# Mutating a minibinder against a bacterial ANTAR domain-containing protein

The target was a bacterial ANTAR domain-containing protein.

Target sequence: MTAAVDRDYAARWEVDGARGHADTMCCLIDSATEHLDGAQRTCAEAILDRARLVLADLDRLAEVLR

Starting binder: MSKPSKAARKLLKSIKNAAENFLKLGEERGDENSPVYKLLKELLKVLEELEKSGLFSEDSEELLKIAEEYEKKLEERKEEYKKRLN

Predicted structure:
Amino acid sequence: MTAAVDRDYAARWEVDGARGHADTMCCLIDSATEHLDGAQRTCAEAILDRARLVLADLDRLAEVLR
Amino acid sequence: MSKPSKAARKLLKSIKNAAENFLKLGEERGDENSPVYKLLKELLKVLEELEKSGLFSEDSEELLKIAEEYEKKLEERKEEYKKRLN
Repeated sequence: MTAAVDRDYAARWEVDGARGHADTMCCLIDSATEHLDGAQRTCAEAILDRARLVLADLDRLAEVLR
Repeated sequence: MSKPSKAARKLLKSIKNAAENFLKLGEERGDENSPVYKLLKELLKVLEELEKSGLFSEDSEELLKIAEEYEKKLEERKEEYKKRLN
């Protein structure tokens, strides 16, 4: 966990932190869409899609860095 | 244009600060074009769109819960990082 992966640990730590931020953003937007309809819901879902793409890319990057 | 609620502003600010700290670490390594750096910039753009959207004009129990969970995760990561440095 620690000494054996010092360089990889730093890169993974940065990616894991970014994943946490993106996940929180997705949760926040998803929560908001429950209260929306029509054009506002469509706009919120577009923003959510973008956040989910960022999260997916971060997940893939984390897998590569493992 | 609706303004975010107090709880939403606090949560978004916390995410923004954390992302900016990661960006500074990437700059220190001279790696502005790294995948992590680019993805964090995209996340900050999403955050800006959320602030403009008016989606979070009211505090809600869900919003406060999400904010509380995020702060807990941040504290856990800070403690993990300190153990690595010391």

The structures and outcomes described here were all predicted computationally, and no binding was measured.

## 1. G26I

G26, in the binder's first helix, had no stable contact with the target. With G26I in place, the binder was predicted to outbind the starting design, and this mutant became the current lead.

The isoleucine rested against target E14. Glutamate has a short hydrocarbon stem beneath its charge, and covering it probably added packing that glycine could not supply.

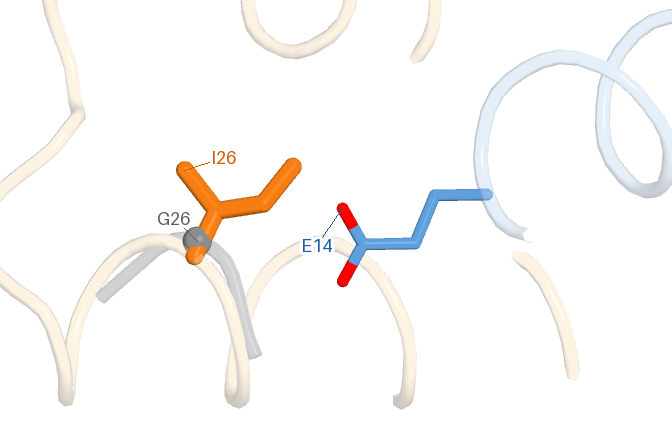
G26I beside target E14, with the old side chain in gray, the new one in orange and the target's residues in blue. The close-ups each come from a single predicted structure, whose polar contacts are dashed; only those that persist from model to model count as bonds in the text.

## 2. Y70H and L74E

Both positions lay in helix 3. Y70 had reached target H21 and T24 in the starting design, but in the current lead neither it nor L74 held a consistent contact. Basically, the pair pushed predicted binding sharply upward, and both mutations were kept.

H70 packed against and hydrogen-bonded to target H21 and T24, while E74 also leaned on H21. The smaller histidine ring may have suited this polar patch, though the credit could not be divided.

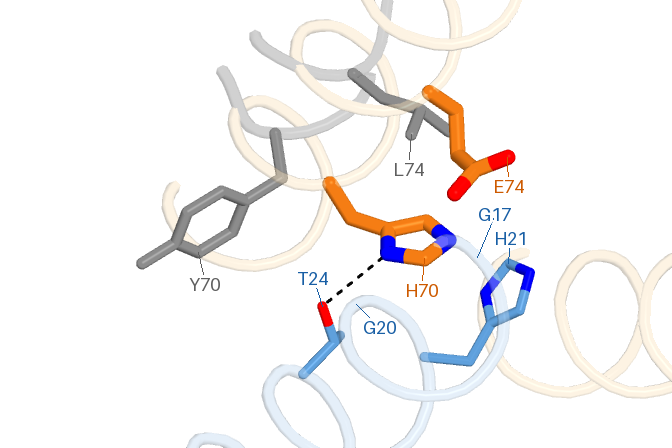
Y70H and L74E near target G17, G20, H21 and T24, with the old binder overlaid on the new pose.

## 3. L40Y and E42Q

In helix 2, L40 grazed target A18, and E42 grazed target R50 and V54. This pair, compared with the current lead, was predicted to preserve affinity, so the lead stayed unchanged.

Y40 settled against target A18 and hydrogen-bonded to H21, while Q42 only brushed V54. Binder A18 and H70 stopped packing against target H21, so contacts may simply have been traded.

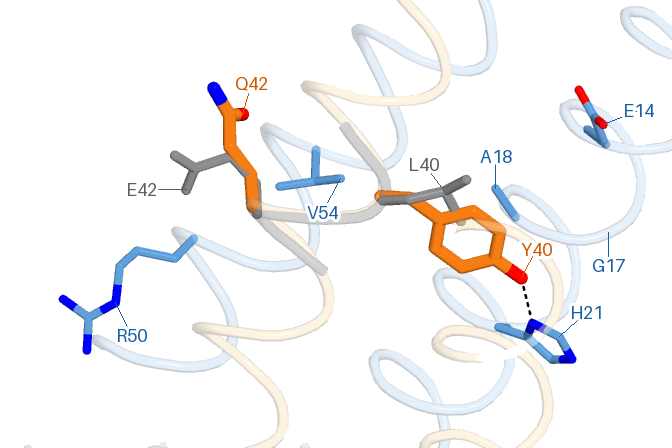
L40Y and E42Q with target A18, H21, R50 and V54.

## 4. R29A, L39A and V46R

R29 in helix 1 formed a salt bridge with target E14 and sat near the like-charged R7. In helix 2, L39 touched target D57 and L58, and V46 touched target M25, R50 and A51. With these mutations applied, predicted binding was greatly reduced, and they were dropped.

No reliable bound arrangement emerged. The alanines removed charge and packing, and R46 would have faced the target's positive R50. Any of these could have been responsible.

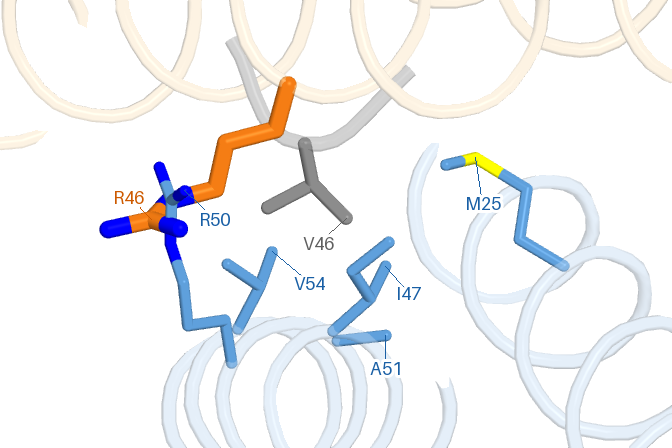
V46R overlaid on the earlier design's pose, near target M25, R50 and A51.

## 5. R29A and R84K

R29 paired with target E14, and R84, late in helix 3, lay against target Y9. With R29A and R84K, the binder was expected to grip the target less well, and neither was kept.

K84 still reached Y9, but A29 lost hold of the target and binder I26 came off E14. That made the missing salt bridge the likelier cause.

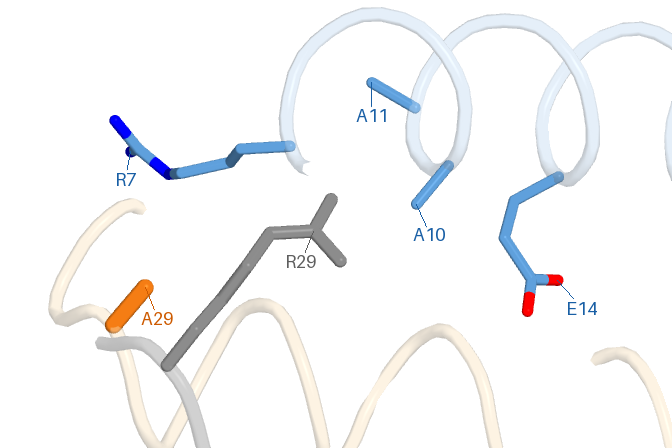
R29A with target R7, A10, A11 and E14.

## 6. R29A, V46Y and S53T

R29 bridged to target E14, V46 sat against target M25, R50 and A51, and S53 in helix 2 skimmed target I47. With all three mutations in place, the modelled binder fell far short of the current lead and was set aside.

Its placement was too uncertain to read contacts from. The drop exceeded that of mutant 5, which shared R29A, so the bulky tyrosine may have crowded the valine's site.

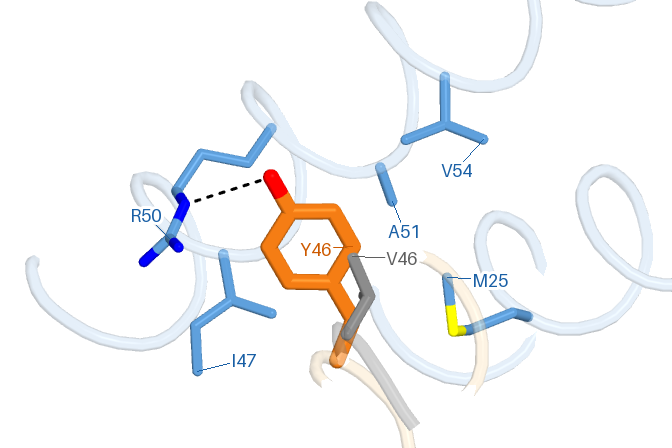
V46Y among target M25, I47, R50, A51 and V54.

## 7. L43I

L43, midway along helix 2, nestled against target A22, M25 and V54. Basically, L43I pushed computed binding steeply downward, so leucine stayed.

The complex could no longer be predicted with confidence. Isoleucine matches leucine in size but branches closer to the backbone, so this lone mutation suggested that the hydrophobic patch depended on side-chain shape.

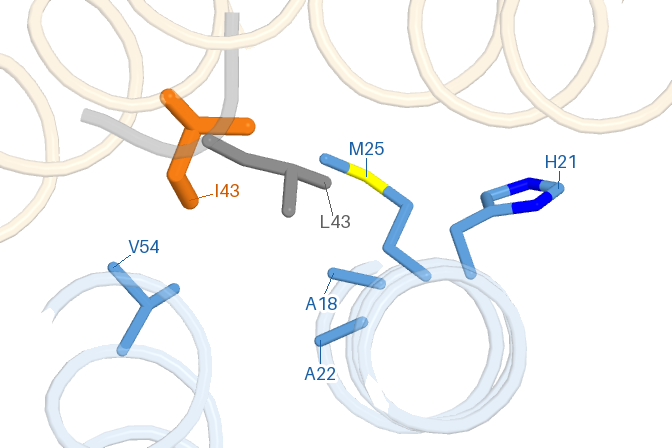
L43I overlaid on the earlier design's pose, near target A22, M25 and V54.

## 8. L39F and E62D

L39 covered target D57 and L58. E62 in helix 3 touched and hydrogen-bonded to target S31, close to the like-charged E34. The pair, compared with the current lead, was predicted to reduce affinity severely and was discarded.

F39 kept the same partners and D62 kept the hydrogen bond, but binder L43 lost target V54. The larger ring may have displaced helix 2, although the contacts hardly explained so large a drop.

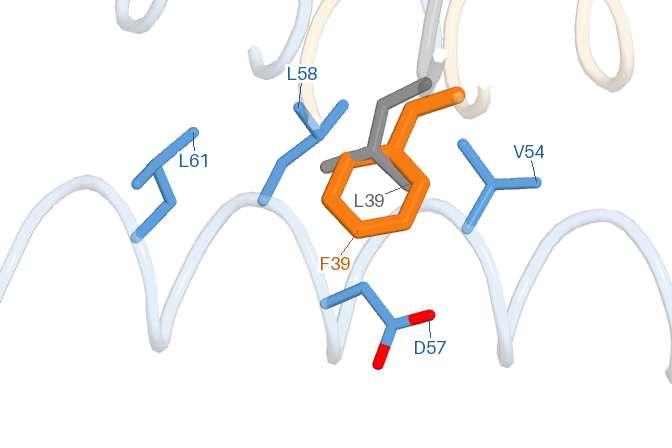
L39F beside target V54, D57, L58 and L61.

## 9. L50Y and H70I

L50 in helix 2 met target I29 and I47, while H70 hydrogen-bonded to target H21 and T24. With L50Y and H70I applied, binding was expected to be much weaker, and the lead stood.

The prediction gave no dependable complex. Isoleucine cannot make histidine's side-chain hydrogen bonds, and tyrosine would have brought bulk and a hydroxyl to a greasy site, so either was a plausible cause.

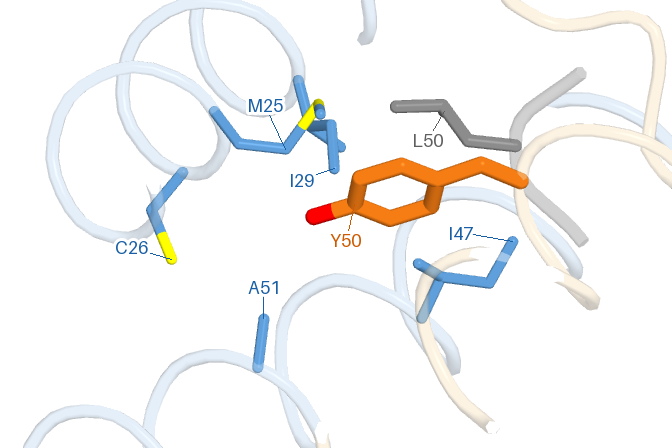
L50Y with target M25, I29, I47 and A51.

## 10. F22Q and L63I

F22 in helix 1 lay across target W13, E14 and G17, and L63 in helix 3 touched target L28. With F22Q and L63I, the binder was predicted to grip the target better, and it became the current lead.

Q22 hydrogen-bonded to target H21 and to both the backbone and side chain of target E14. I63 stayed on target L28, now joined by binder A8 and L12. The gain could have come from an amide satisfying polar groups that phenylalanine could not, from the extra packing, or from both.

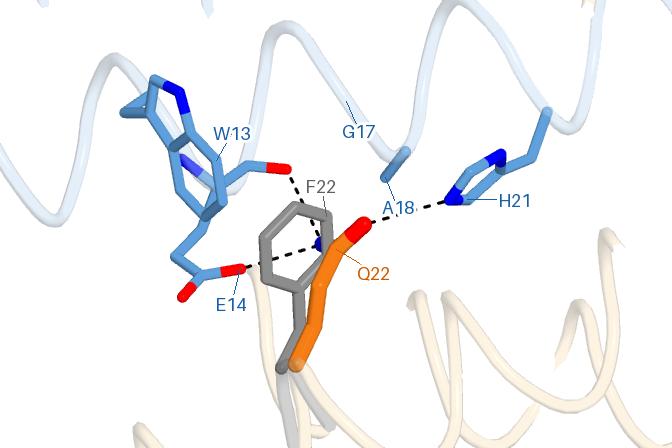
F22Q near target W13, E14, G17 and H21.

## 11. V36R and S60H

V36, early in helix 2, contacted target E14 and V15, and the loop residue S60 just reached target S31. With V36R and S60H in place, the binder was predicted to underperform the current lead by a wide margin, and both were dropped.

There was no trustworthy binding geometry to inspect. Arginine might have paired with E14, but perhaps it was too long and polar for the space beside V15.

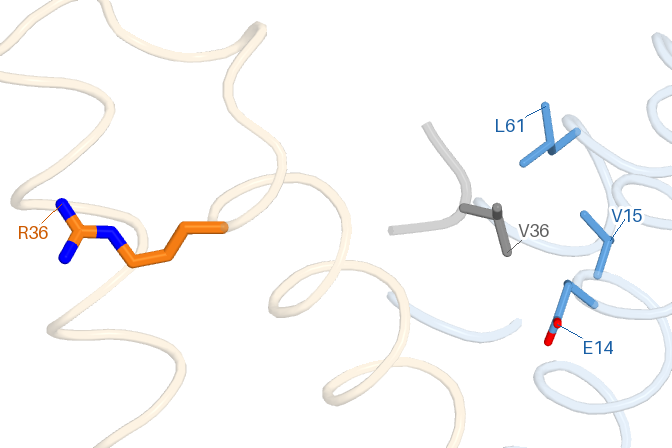
V36R overlaid on the earlier design's pose, beside target E14, V15 and L61.

## 12. R29L and E62M

R29 held its salt bridge to target E14, and E62 rested on target S31. Basically, these mutations pushed predicted binding downward, and they were not carried forward.

M62 still touched S31, whereas L29 found no lasting partner. As with alanine, a nonpolar residue at position 29 apparently could not replace the charge pair.

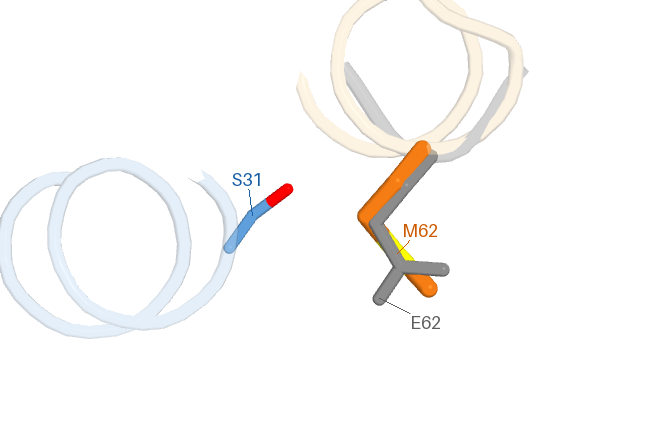
E62M next to target S31.

## 13. I15V and R84G

I15 in helix 1 spanned target H21, T24 and M25, and R84 leaned on target Y9. The pair, compared with the current lead, was predicted to reduce affinity and was left behind.

V15 retained only H21, and G84 scarcely reached Y9. Both mutations shortened a contacting side chain, so lost packing was the likely cost.

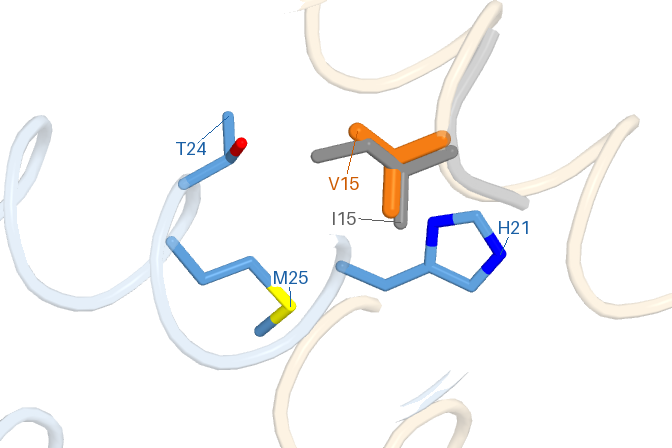
I15V with target H21, T24 and M25.

## 14. V36I

V36 sat against target E14 and V15. With V36I applied, modelled binding was roughly maintained, and the lead kept its valine.

I36 held V15 and exchanged E14 for target L61, while binder Q22 lost its hydrogen bond to target H21 and H70 gained one to target T24. The site seemed to accept a slightly larger aliphatic residue, with gains and losses cancelling.

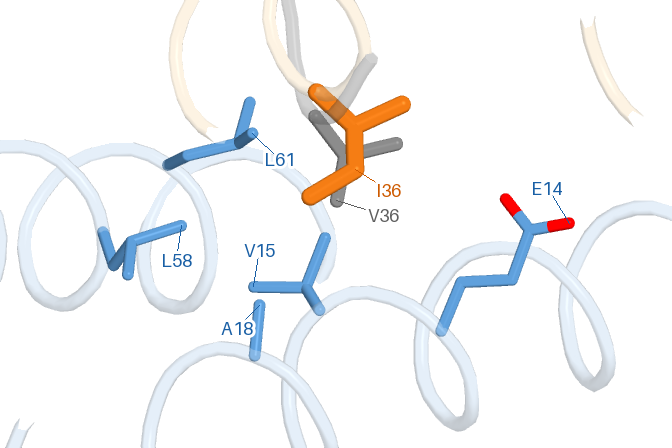
V36I among target E14, V15, L58 and L61.

## 15. Q22R, K78E and E80Q

Q22 hydrogen-bonded to target E14 and H21. In helix 3, K78 and E80 made only glancing contact with target W13 and Y9, respectively. With these mutations, the binder was expected to grip the target better, and all three entered the current lead.

R22 stretched over target W13, E14 and G17 while hydrogen-bonding to H21, and E78 packed against W13. Arginine may have combined phenylalanine's coverage with some of glutamine's polar bonding, but its contribution was not isolated.

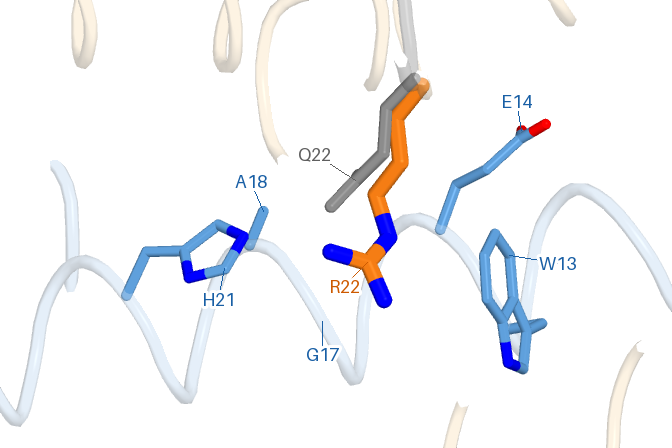
Q22R near target W13, E14, G17 and H21.

## 16. F56W and Y81F

F56, in the loop after helix 2, covered target L28 and A32, and Y81 in helix 3 met target W13. With F56W and Y81F in place, the binder trailed the current lead badly in predicted binding, and neither was kept.

Both new rings retained those partners. W56 even added a hydrogen bond to the backbone of target L28, and F81 reached target Y9. Elsewhere, binder D31 lost its salt bridge to target R7 and R22 came off target E14. The binder may have shifted, but the local contacts did not explain the loss.

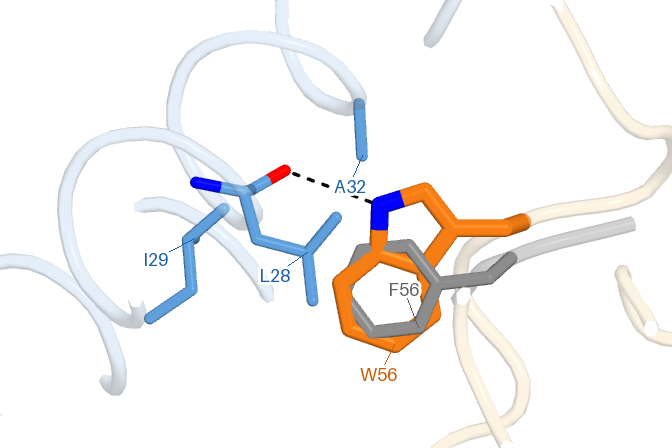
F56W beside target L28, I29 and A32.

## 17. I15G and I63L

I15 contacted target H21, T24 and M25, and I63 contacted target L28. Basically, the pair pushed computed binding far downward and was rejected.

The restored L63 still met L28, but G15 only brushed H21, and binder R22 lost its hydrogen bond there. Glycine was the likelier cause, since it removes even more packing than valine and tends to destabilize helices.

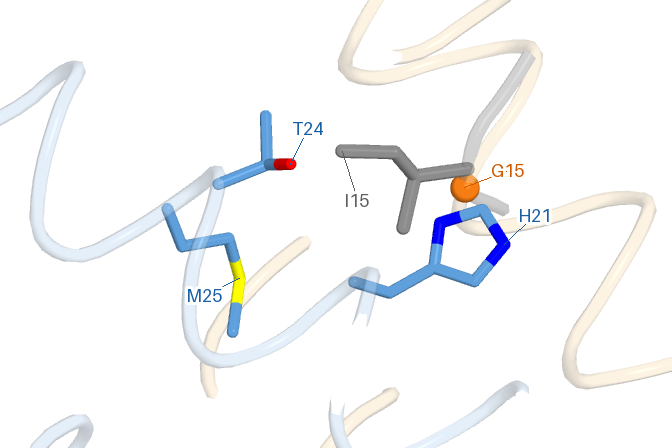
I15G with target H21, T24 and M25.

## 18. K16R and L39E

K16 in helix 1 had no regular partner on the target, while L39 lay against target D57 and L58. These mutations, compared with the current lead, were predicted to reduce affinity and were not adopted.

R16 remained unengaged. E39 preserved the packing but put a negative charge beside D57, so repulsion was the probable penalty.

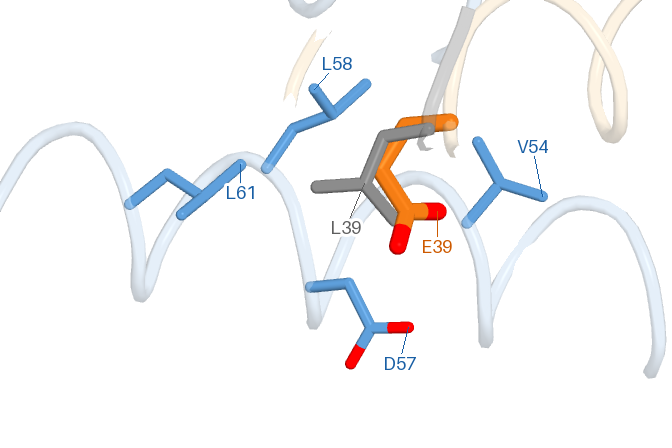
L39E beside target V54, D57, L58 and L61.

## 19. R29K, D31G and I66D

R29 made a salt bridge with target E14 and a backbone hydrogen bond to target R7. The loop residue D31 formed a salt bridge with R7, and I66 in helix 3 touched target C27. With all three mutations applied, predicted binding was greatly reduced, and the lead was unchanged.

Neither K29 nor G31 held on to the target. D66 hydrogen-bonded to target S31, while binder E62 lost its own bond there. The broken salt bridges probably mattered, though replacing a hydrophobic residue with aspartate could also have contributed.

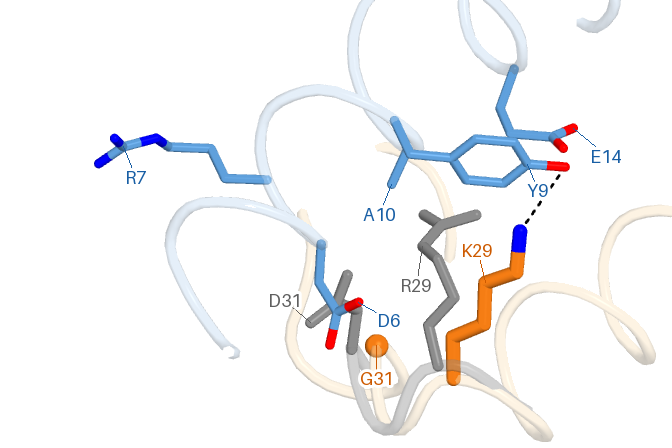
R29K and D31G near target D6, R7, Y9, A10 and E14.

## The best design and what the predictions favored

Mutant 15 was the best overall, with far stronger predicted binding than the start. It carried F22R, G26I, L63I, Y70H, L74E, K78E and E80Q.

Final sequence: MSKPSKAARKLLKSIKNAAENRLKLIEERGDENSPVYKLLKELLKVLEELEKSGLFSEDSEEILKIAEEHEKKEEEREEQYKKRLN

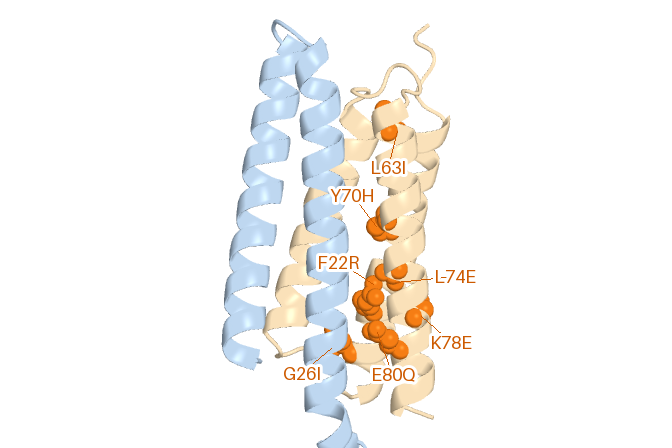
The final complex, with the target in pale blue, the binder in pale orange and the side chains that differ from the start as orange spheres.

The predictions favored a closely fitted hydrophobic center. Binder I15, L43, V46 and L47 gathered around target M25, flanked by L39 on target L58, L50 on target I29 and I47, and F56 on target L28. The clearest evidence came from single mutations, which favored leucine over isoleucine at 43 and isoleucine over glycine at 26, and allowed valine or isoleucine at 36.

Around that center, they favored matched polar partners: binder R22 and H70 hydrogen-bonding to target H21, R29 pairing with target E14, and D31 pairing with target R7. These preferences were less certain because they came from combined mutations.

With the same caveat, the predictions argued against shrinking binder position 15, replacing R29, placing an acid opposite target D57, introducing arginine at 36 or 46, or putting larger aromatic side chains at 39, 46, 50 or 56.